User: The target is an integrase DNA-binding domain-containing protein from Campylobacterales.

Target sequence: MYIHTTQSLTDSDIEKAQPSHSNRKLYDENGLYLLIKTTGGKLWRLKYTYAGVEQSVTFGTYPTLSLSDARAICAQHHADIAQGVDPSHKRKALKQRAISDSL

Starting nanobody, numbered sequentially along the chain: EVQLVESGGGLVQAGGSLRLSCAASGFILSTALNTWYRQAPGKEREWVAAINPEGTTVYADSVKGRFTISRDNSKNTVYLQMNSLKPEDTAVYYCNVFRLTPDGLYPPYWGQGTQVTVSS

All structures and binding outcomes here are predicted from computer models of the complex, not measured.

The first candidate carries p.Tyr106Phe in the binder's CDR3. The tyrosine lies against target Phe59, Ile73 and His77, and forms a backbone-to-backbone hydrogen bond with Phe59. What happens without its hydroxyl?

Expert: The substitution is predicted to impair binding. Phenylalanine holds no stable target contact, and binder Leu33 and Pro108 lose target Ile73 and Leu65, respectively. The hydroxyl may help seat the ring, and the backbone with it. The starting design remains the template.

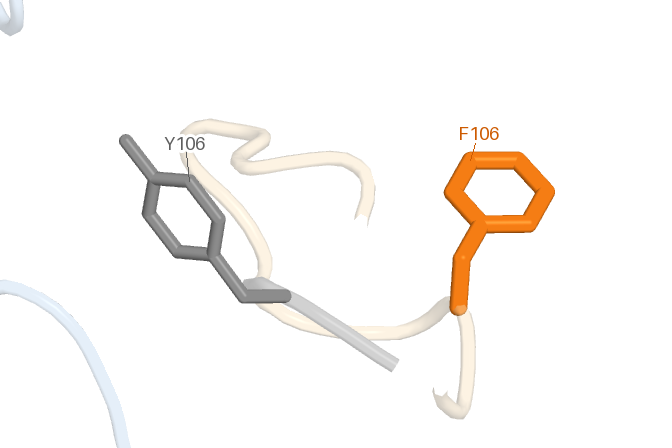
Binder p.Tyr106Phe, with the old binder overlaid on the new pose and no target residue near enough to draw; close-ups show old side chains in gray, new ones in orange and target residues in blue. Only one of the repeated predictions is pictured each time, with dashes for its possible hydrogen bonds; some don't hold up in repeat predictions, and the text doesn't count them.

User: What about p.Ile51Ser in CDR2, where the isoleucine only grazes target Gln76?

Expert: This candidate is much less likely to bind, by the model. Serine grazes Gln76 too, and binder Val58 gains target Ala79, so the contacts don't explain it. Isoleucine here usually faces the nanobody's core, and may support CDR2 from within.

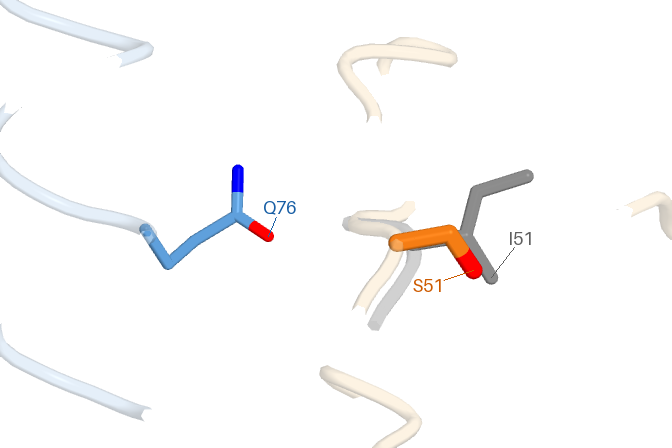
Binder p.Ile51Ser beside target Gln76.

User: Pro102 in CDR3 rests on target Leu94 and Ala98. How does p.Pro102Ile fare?

Expert: It is predicted to improve binding, and the candidate becomes the template. Isoleucine meets target Leu94 and Lys95, although two framework contacts drop away. A larger hydrophobic side chain may cover this helix better, or removing proline may let the loop settle.

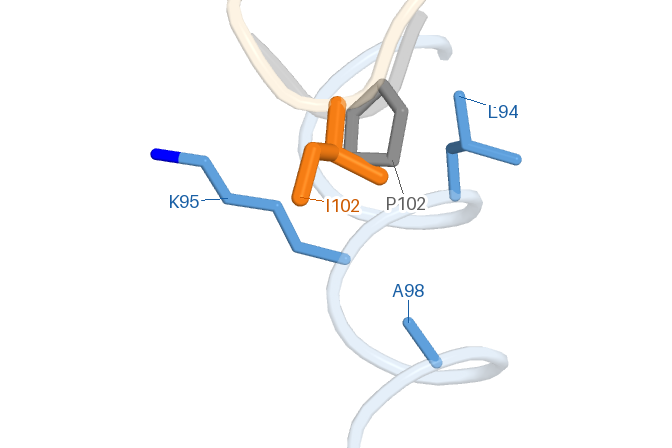
Binder p.Pro102Ile with target Leu94, Lys95 and Ala98.

User: Its neighbor Thr101 just brushes target Leu94. What does p.Thr101Gln do?

Expert: The model predicts greatly impaired binding. Glutamine finds no lasting partner, binder Leu100 loses target Lys90, and binder Leu105 and Tyr106 lose their packing and backbone bond, respectively, with target Phe59. Threonine probably helps shape CDR3.

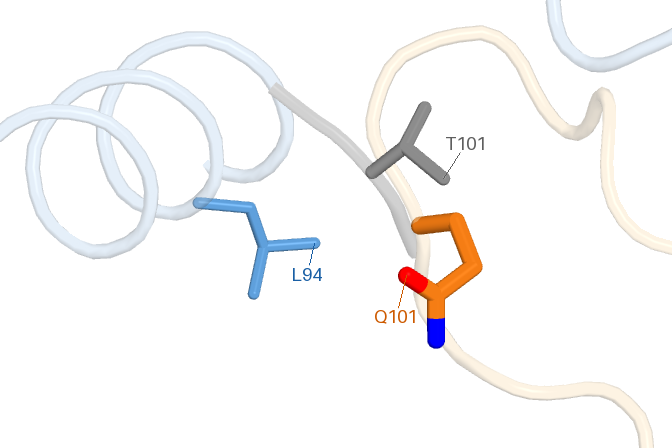
Binder p.Thr101Gln near target Leu94.

User: In CDR1, Leu33 touches target Ile73 and Gln76. And with p.Leu33Val?

Expert: Binding becomes far less likely, by the model. Valine keeps Gln76 but loses Ile73, and several CDR3 contacts disappear. It is still hydrophobic, but apparently too short to reach across this part of the helix.

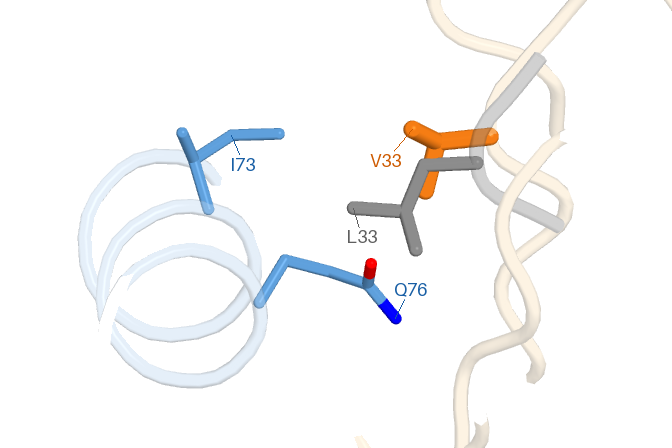
Binder p.Leu33Val with target Ile73 and Gln76.

User: Ala50 in CDR2 makes only glancing contact with target Gln76. What comes of p.Ala50Thr?

Expert: A large impairment of binding is predicted. Threonine does press against Gln76, but binder Thr56 loses its backbone hydrogen bond to that residue, and binder Leu33 loses target Ile73. The added bulk seems to crowd a snug site.

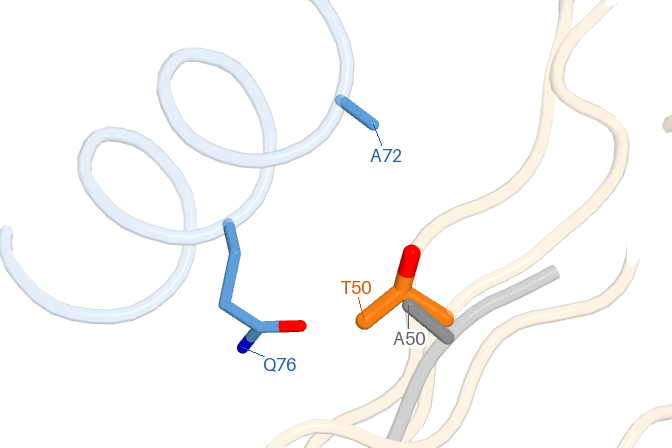
Binder p.Ala50Thr with target Ala72 and Gln76.

User: Back at binder Thr101, with its light touch on target Leu94, how about p.Thr101Ser?

Expert: By the model, it is much less likely to bind. Serine skims target Arg91, while binder Leu100, Ile102 and Leu105 lose target Lys90, Leu94 and Phe59, respectively. Neither serine nor glutamine branches at the beta carbon, so threonine's branch may be what steadies the loop.

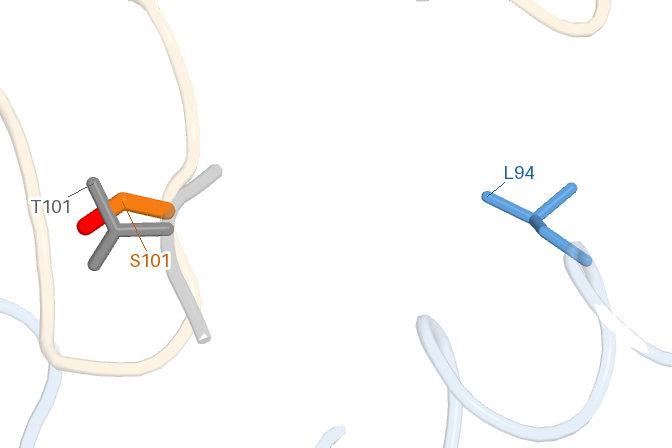
Binder p.Thr101Ser near target Leu94.

User: Pro107 in CDR3 has no consistent contact with the target. What is the result of p.Pro107Leu?

Expert: This candidate is more likely to bind, by the model, and takes over as the template. Leucine only brushes target Thr64, while binder Leu100 and Tyr106 give up target Lys90 and His77, respectively. The contacts don't account for the gain; release from proline's backbone constraint might.

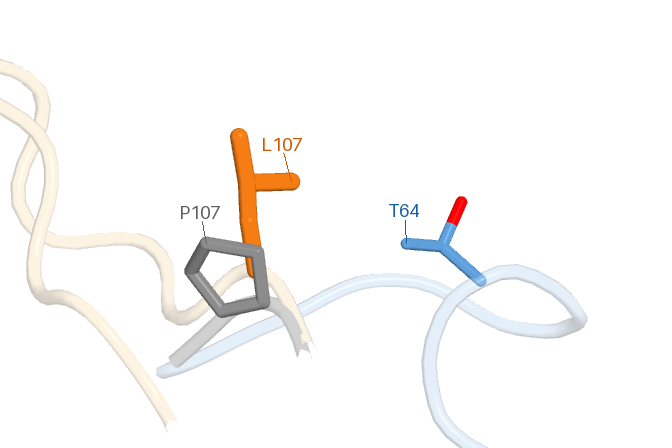
Binder p.Pro107Leu near target Thr64.

User: Leu105 in CDR3 lies over target Phe59 and Gly60. What if it takes a charge, with p.Leu105Lys?

Expert: Predicted binding is about the same, so the template stands. Lysine keeps both contacts and adds target Thr61. Its hydrocarbon stem can probably stand in for leucine along this strand, leaving the charge in solvent.

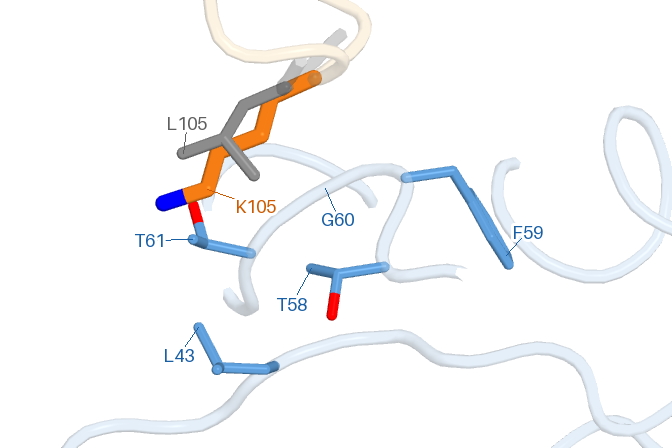
Binder p.Leu105Lys with target Leu43 and Thr58 through Thr61.

User: Pro53 in CDR2 sits at the fringe of target Lys90, Leu94 and Arg97. What follows from p.Pro53Ser?

Expert: The model sees little change in the likelihood of binding. Serine makes no persistent contact, which suggests that proline's faint ones contribute little. The template keeps proline.

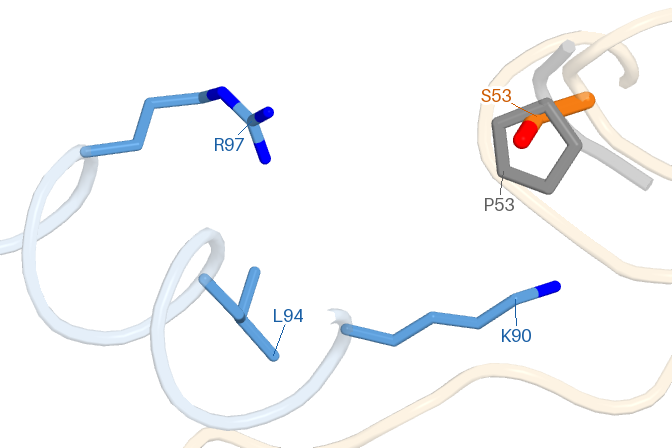
Binder p.Pro53Ser near target Lys90, Leu94 and Arg97.

User: Thr56 in CDR2 bonds through its backbone to target Gln76 and touches Ala79. And p.Thr56Ser?

Expert: It is predicted to be roughly neutral, and is not carried forward. Serine loses Ala79 but still hydrogen-bonds to Gln76, so threonine's methyl group looks dispensable.

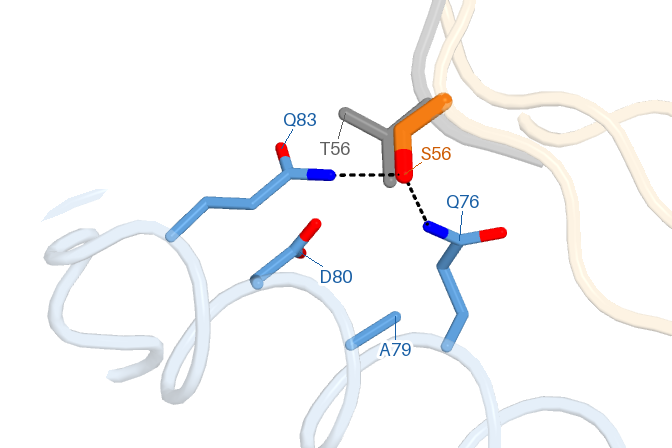
Binder p.Thr56Ser with target Gln76, Ala79, Asp80 and Gln83.

User: Binder Leu107 lightly touches target Thr64. How does p.Leu107Ile compare?

Expert: The two are about equally likely to bind, by the model, and leucine stays. Isoleucine makes the same light contact, so branching seems unimportant at this peripheral site.

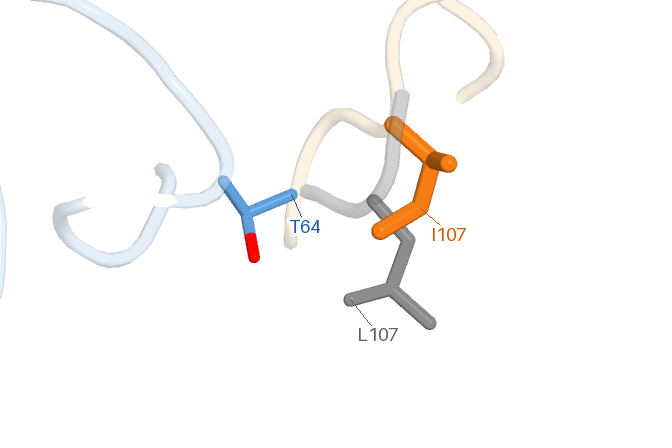
Binder p.Leu107Ile near target Thr64.

User: Asn52 in CDR2 contacts target Gln76 and Lys90 and hydrogen-bonds to Asp80. What does p.Asn52Leu bring?

Expert: There is no clear change in predicted binding, and the template holds. Leucine keeps only Gln76, and binder Thr56 loses its bond to that residue. Binder Thr35 gains a hydrogen bond to Gln76 and binder Ala50 settles against it, which may compensate.

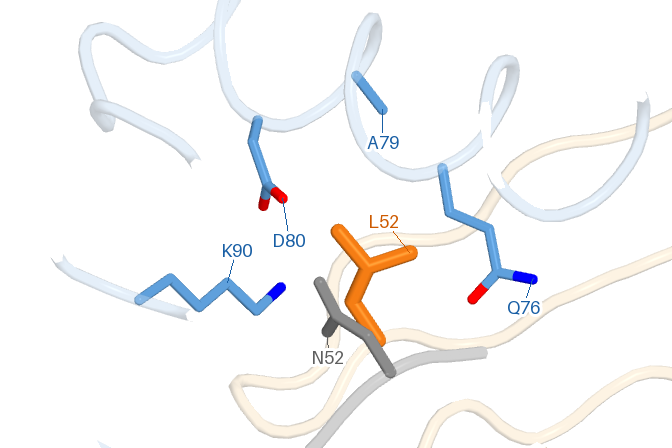
Binder p.Asn52Leu with target Gln76, Ala79, Asp80 and Lys90.

User: In the current template, binder Ile102 leans on target Ile99. What about p.Ile102Phe?

Expert: Binding is predicted to stay much as it is, so isoleucine remains. The ring rests on target Ala98 instead. This stretch of the target seems to accept either hydrophobic shape.

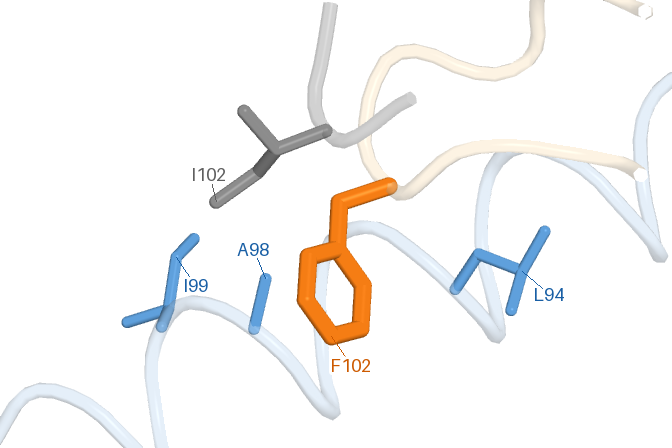
Binder p.Ile102Phe with target Leu94, Ala98 and Ile99.

User: How does p.Leu105Tyr fare, replacing the binder leucine over target Phe59 and Gly60?

Expert: It is about as likely to bind as the template, by the model, and is not kept. Tyrosine spans target Thr58 through Thr61, but the wider coverage brings no evident benefit, perhaps because this surface is open.

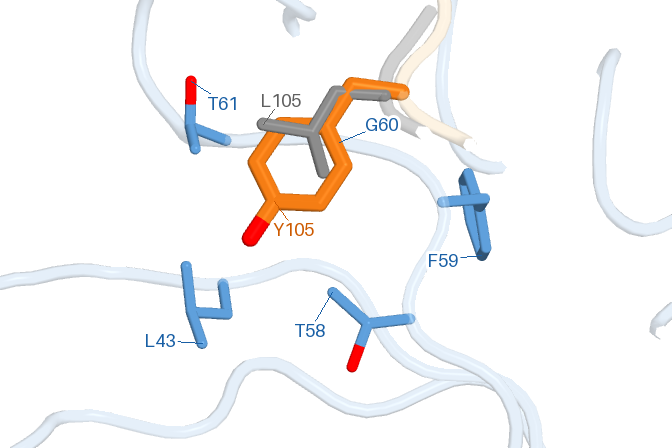
Binder p.Leu105Tyr with target Leu43 and Thr58 through Thr61.

User: Phe98 in CDR3 sits against target Leu65, Asp69 and Ile73. What happens with p.Phe98Ile?

Expert: It is predicted to impair binding severely. Isoleucine retains Asp69 and Ile73 but loses Leu65, and binder Asn52 trades its hydrogen bond with target Asp80 for one with Gln76. The broad ring is probably needed to bridge Leu65 and Ile73.

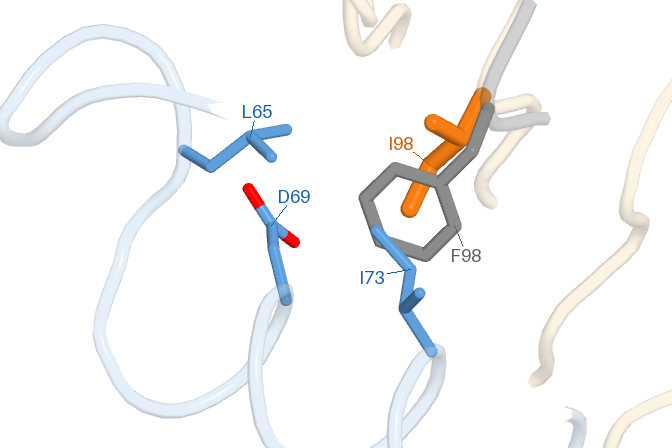
Binder p.Phe98Ile with target Leu65, Asp69 and Ile73.

User: And p.Asn52Gly, removing the binder side chain that meets target Gln76, Asp80 and Lys90?

Expert: Predicted binding is essentially unchanged, and asparagine stays. Glycine hydrogen-bonds to Gln76 through its backbone. Together with the leucine result, this suggests that the Asp80 bond is replaceable.

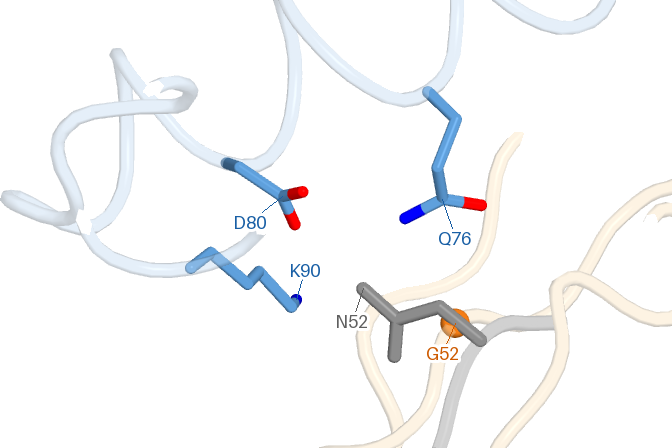
Binder p.Asn52Gly with target Gln76, Asp80 and Lys90.

User: What does p.Leu105Phe do to the binder position covering target Phe59 and Gly60?

Expert: The model rates it about as likely to bind, leaving the template as it is. Phenylalanine extends over target Thr58 through Thr61, while binder Glu54 loses its salt bridge to target Lys90. As with lysine and tyrosine, covering Phe59 and Gly60 appears sufficient.

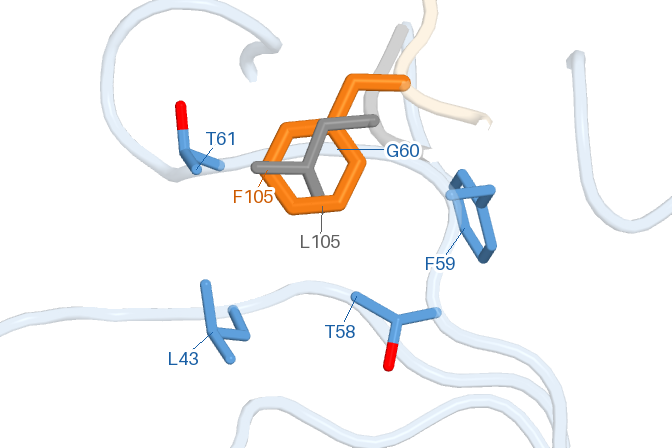
Binder p.Leu105Phe with target Leu43 and Thr58 through Thr61.

User: Pro108 in CDR3 nestles against target Thr64 and Leu65. What about p.Pro108Asn?

Expert: Predicted binding suffers greatly. Asparagine only skims target Thr64, Leu65 and Asp69. Binder Phe98 loses Asp69, and binder Thr56 loses target Gln76 and Ala79. Proline's rigid, nonpolar ring probably both fits Leu65 and positions the loop.

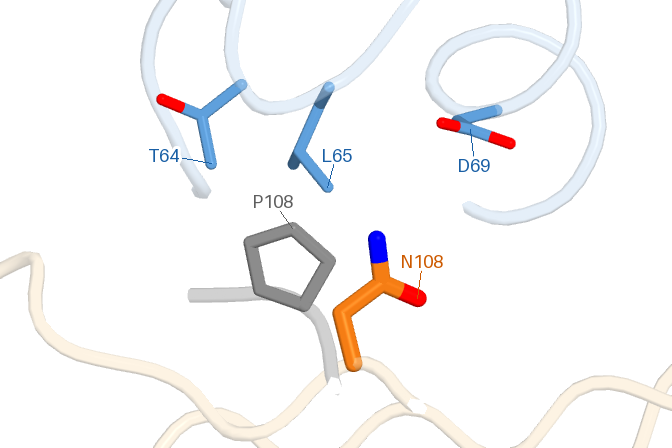
Binder p.Pro108Asn with target Thr64, Leu65 and Asp69.

User: Which design is best overall, and what does this target want from a binder?

Expert: The best carries p.Pro102Ile and p.Pro107Leu. It is far more likely to bind than the starting design, by the model, and its interface is predicted with confidence.

Final sequence: EVQLVESGGGLVQAGGSLRLSCAASGFILSTALNTWYRQAPGKEREWVAAINPEGTTVYADSVKGRFTISRDNSKNTVYLQMNSLKPEDTAVYYCNVFRLTIDGLYLPYWGQGTQVTVSS

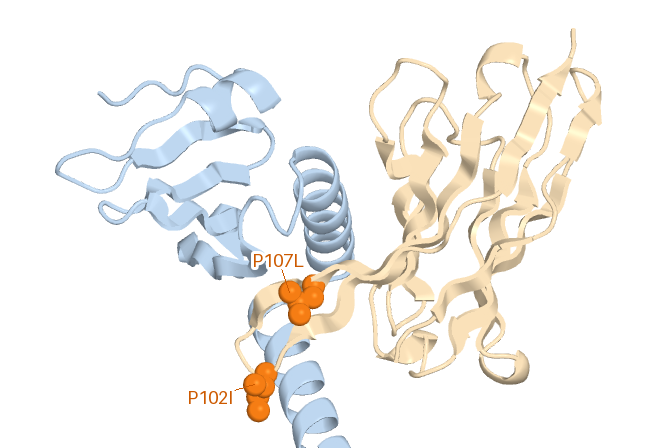
The whole final complex, with the target in pale blue, the binder in pale orange and side chains that differ from the start as orange spheres.

The predictions favor a close hydrophobic fit around target Leu65 and Ile73. In the binder, that means leucine's reach at 33, an aromatic ring at 98, proline at 108 and tyrosine at 106, whose backbone pairs with target Phe59. Framework Tyr37 and Trp47 also meet the helix bearing Ile73, though neither is tested.

They also favor a small alanine at binder position 50, beside target Gln76, and keeping Ile51 and Thr101, which probably support their loops. At binder positions 102 and 107, larger hydrophobic residues are preferred to proline. Positions 52, 53, 56 and 105 tolerate the substitutions tried, with no predicted gain.

The changes to avoid, by the model, are shrinking binder Leu33 or Phe98, removing the Tyr106 hydroxyl, enlarging Ala50, and replacing Ile51, Thr101 or Pro108 with unbranched or amide-bearing polar residues like those tried.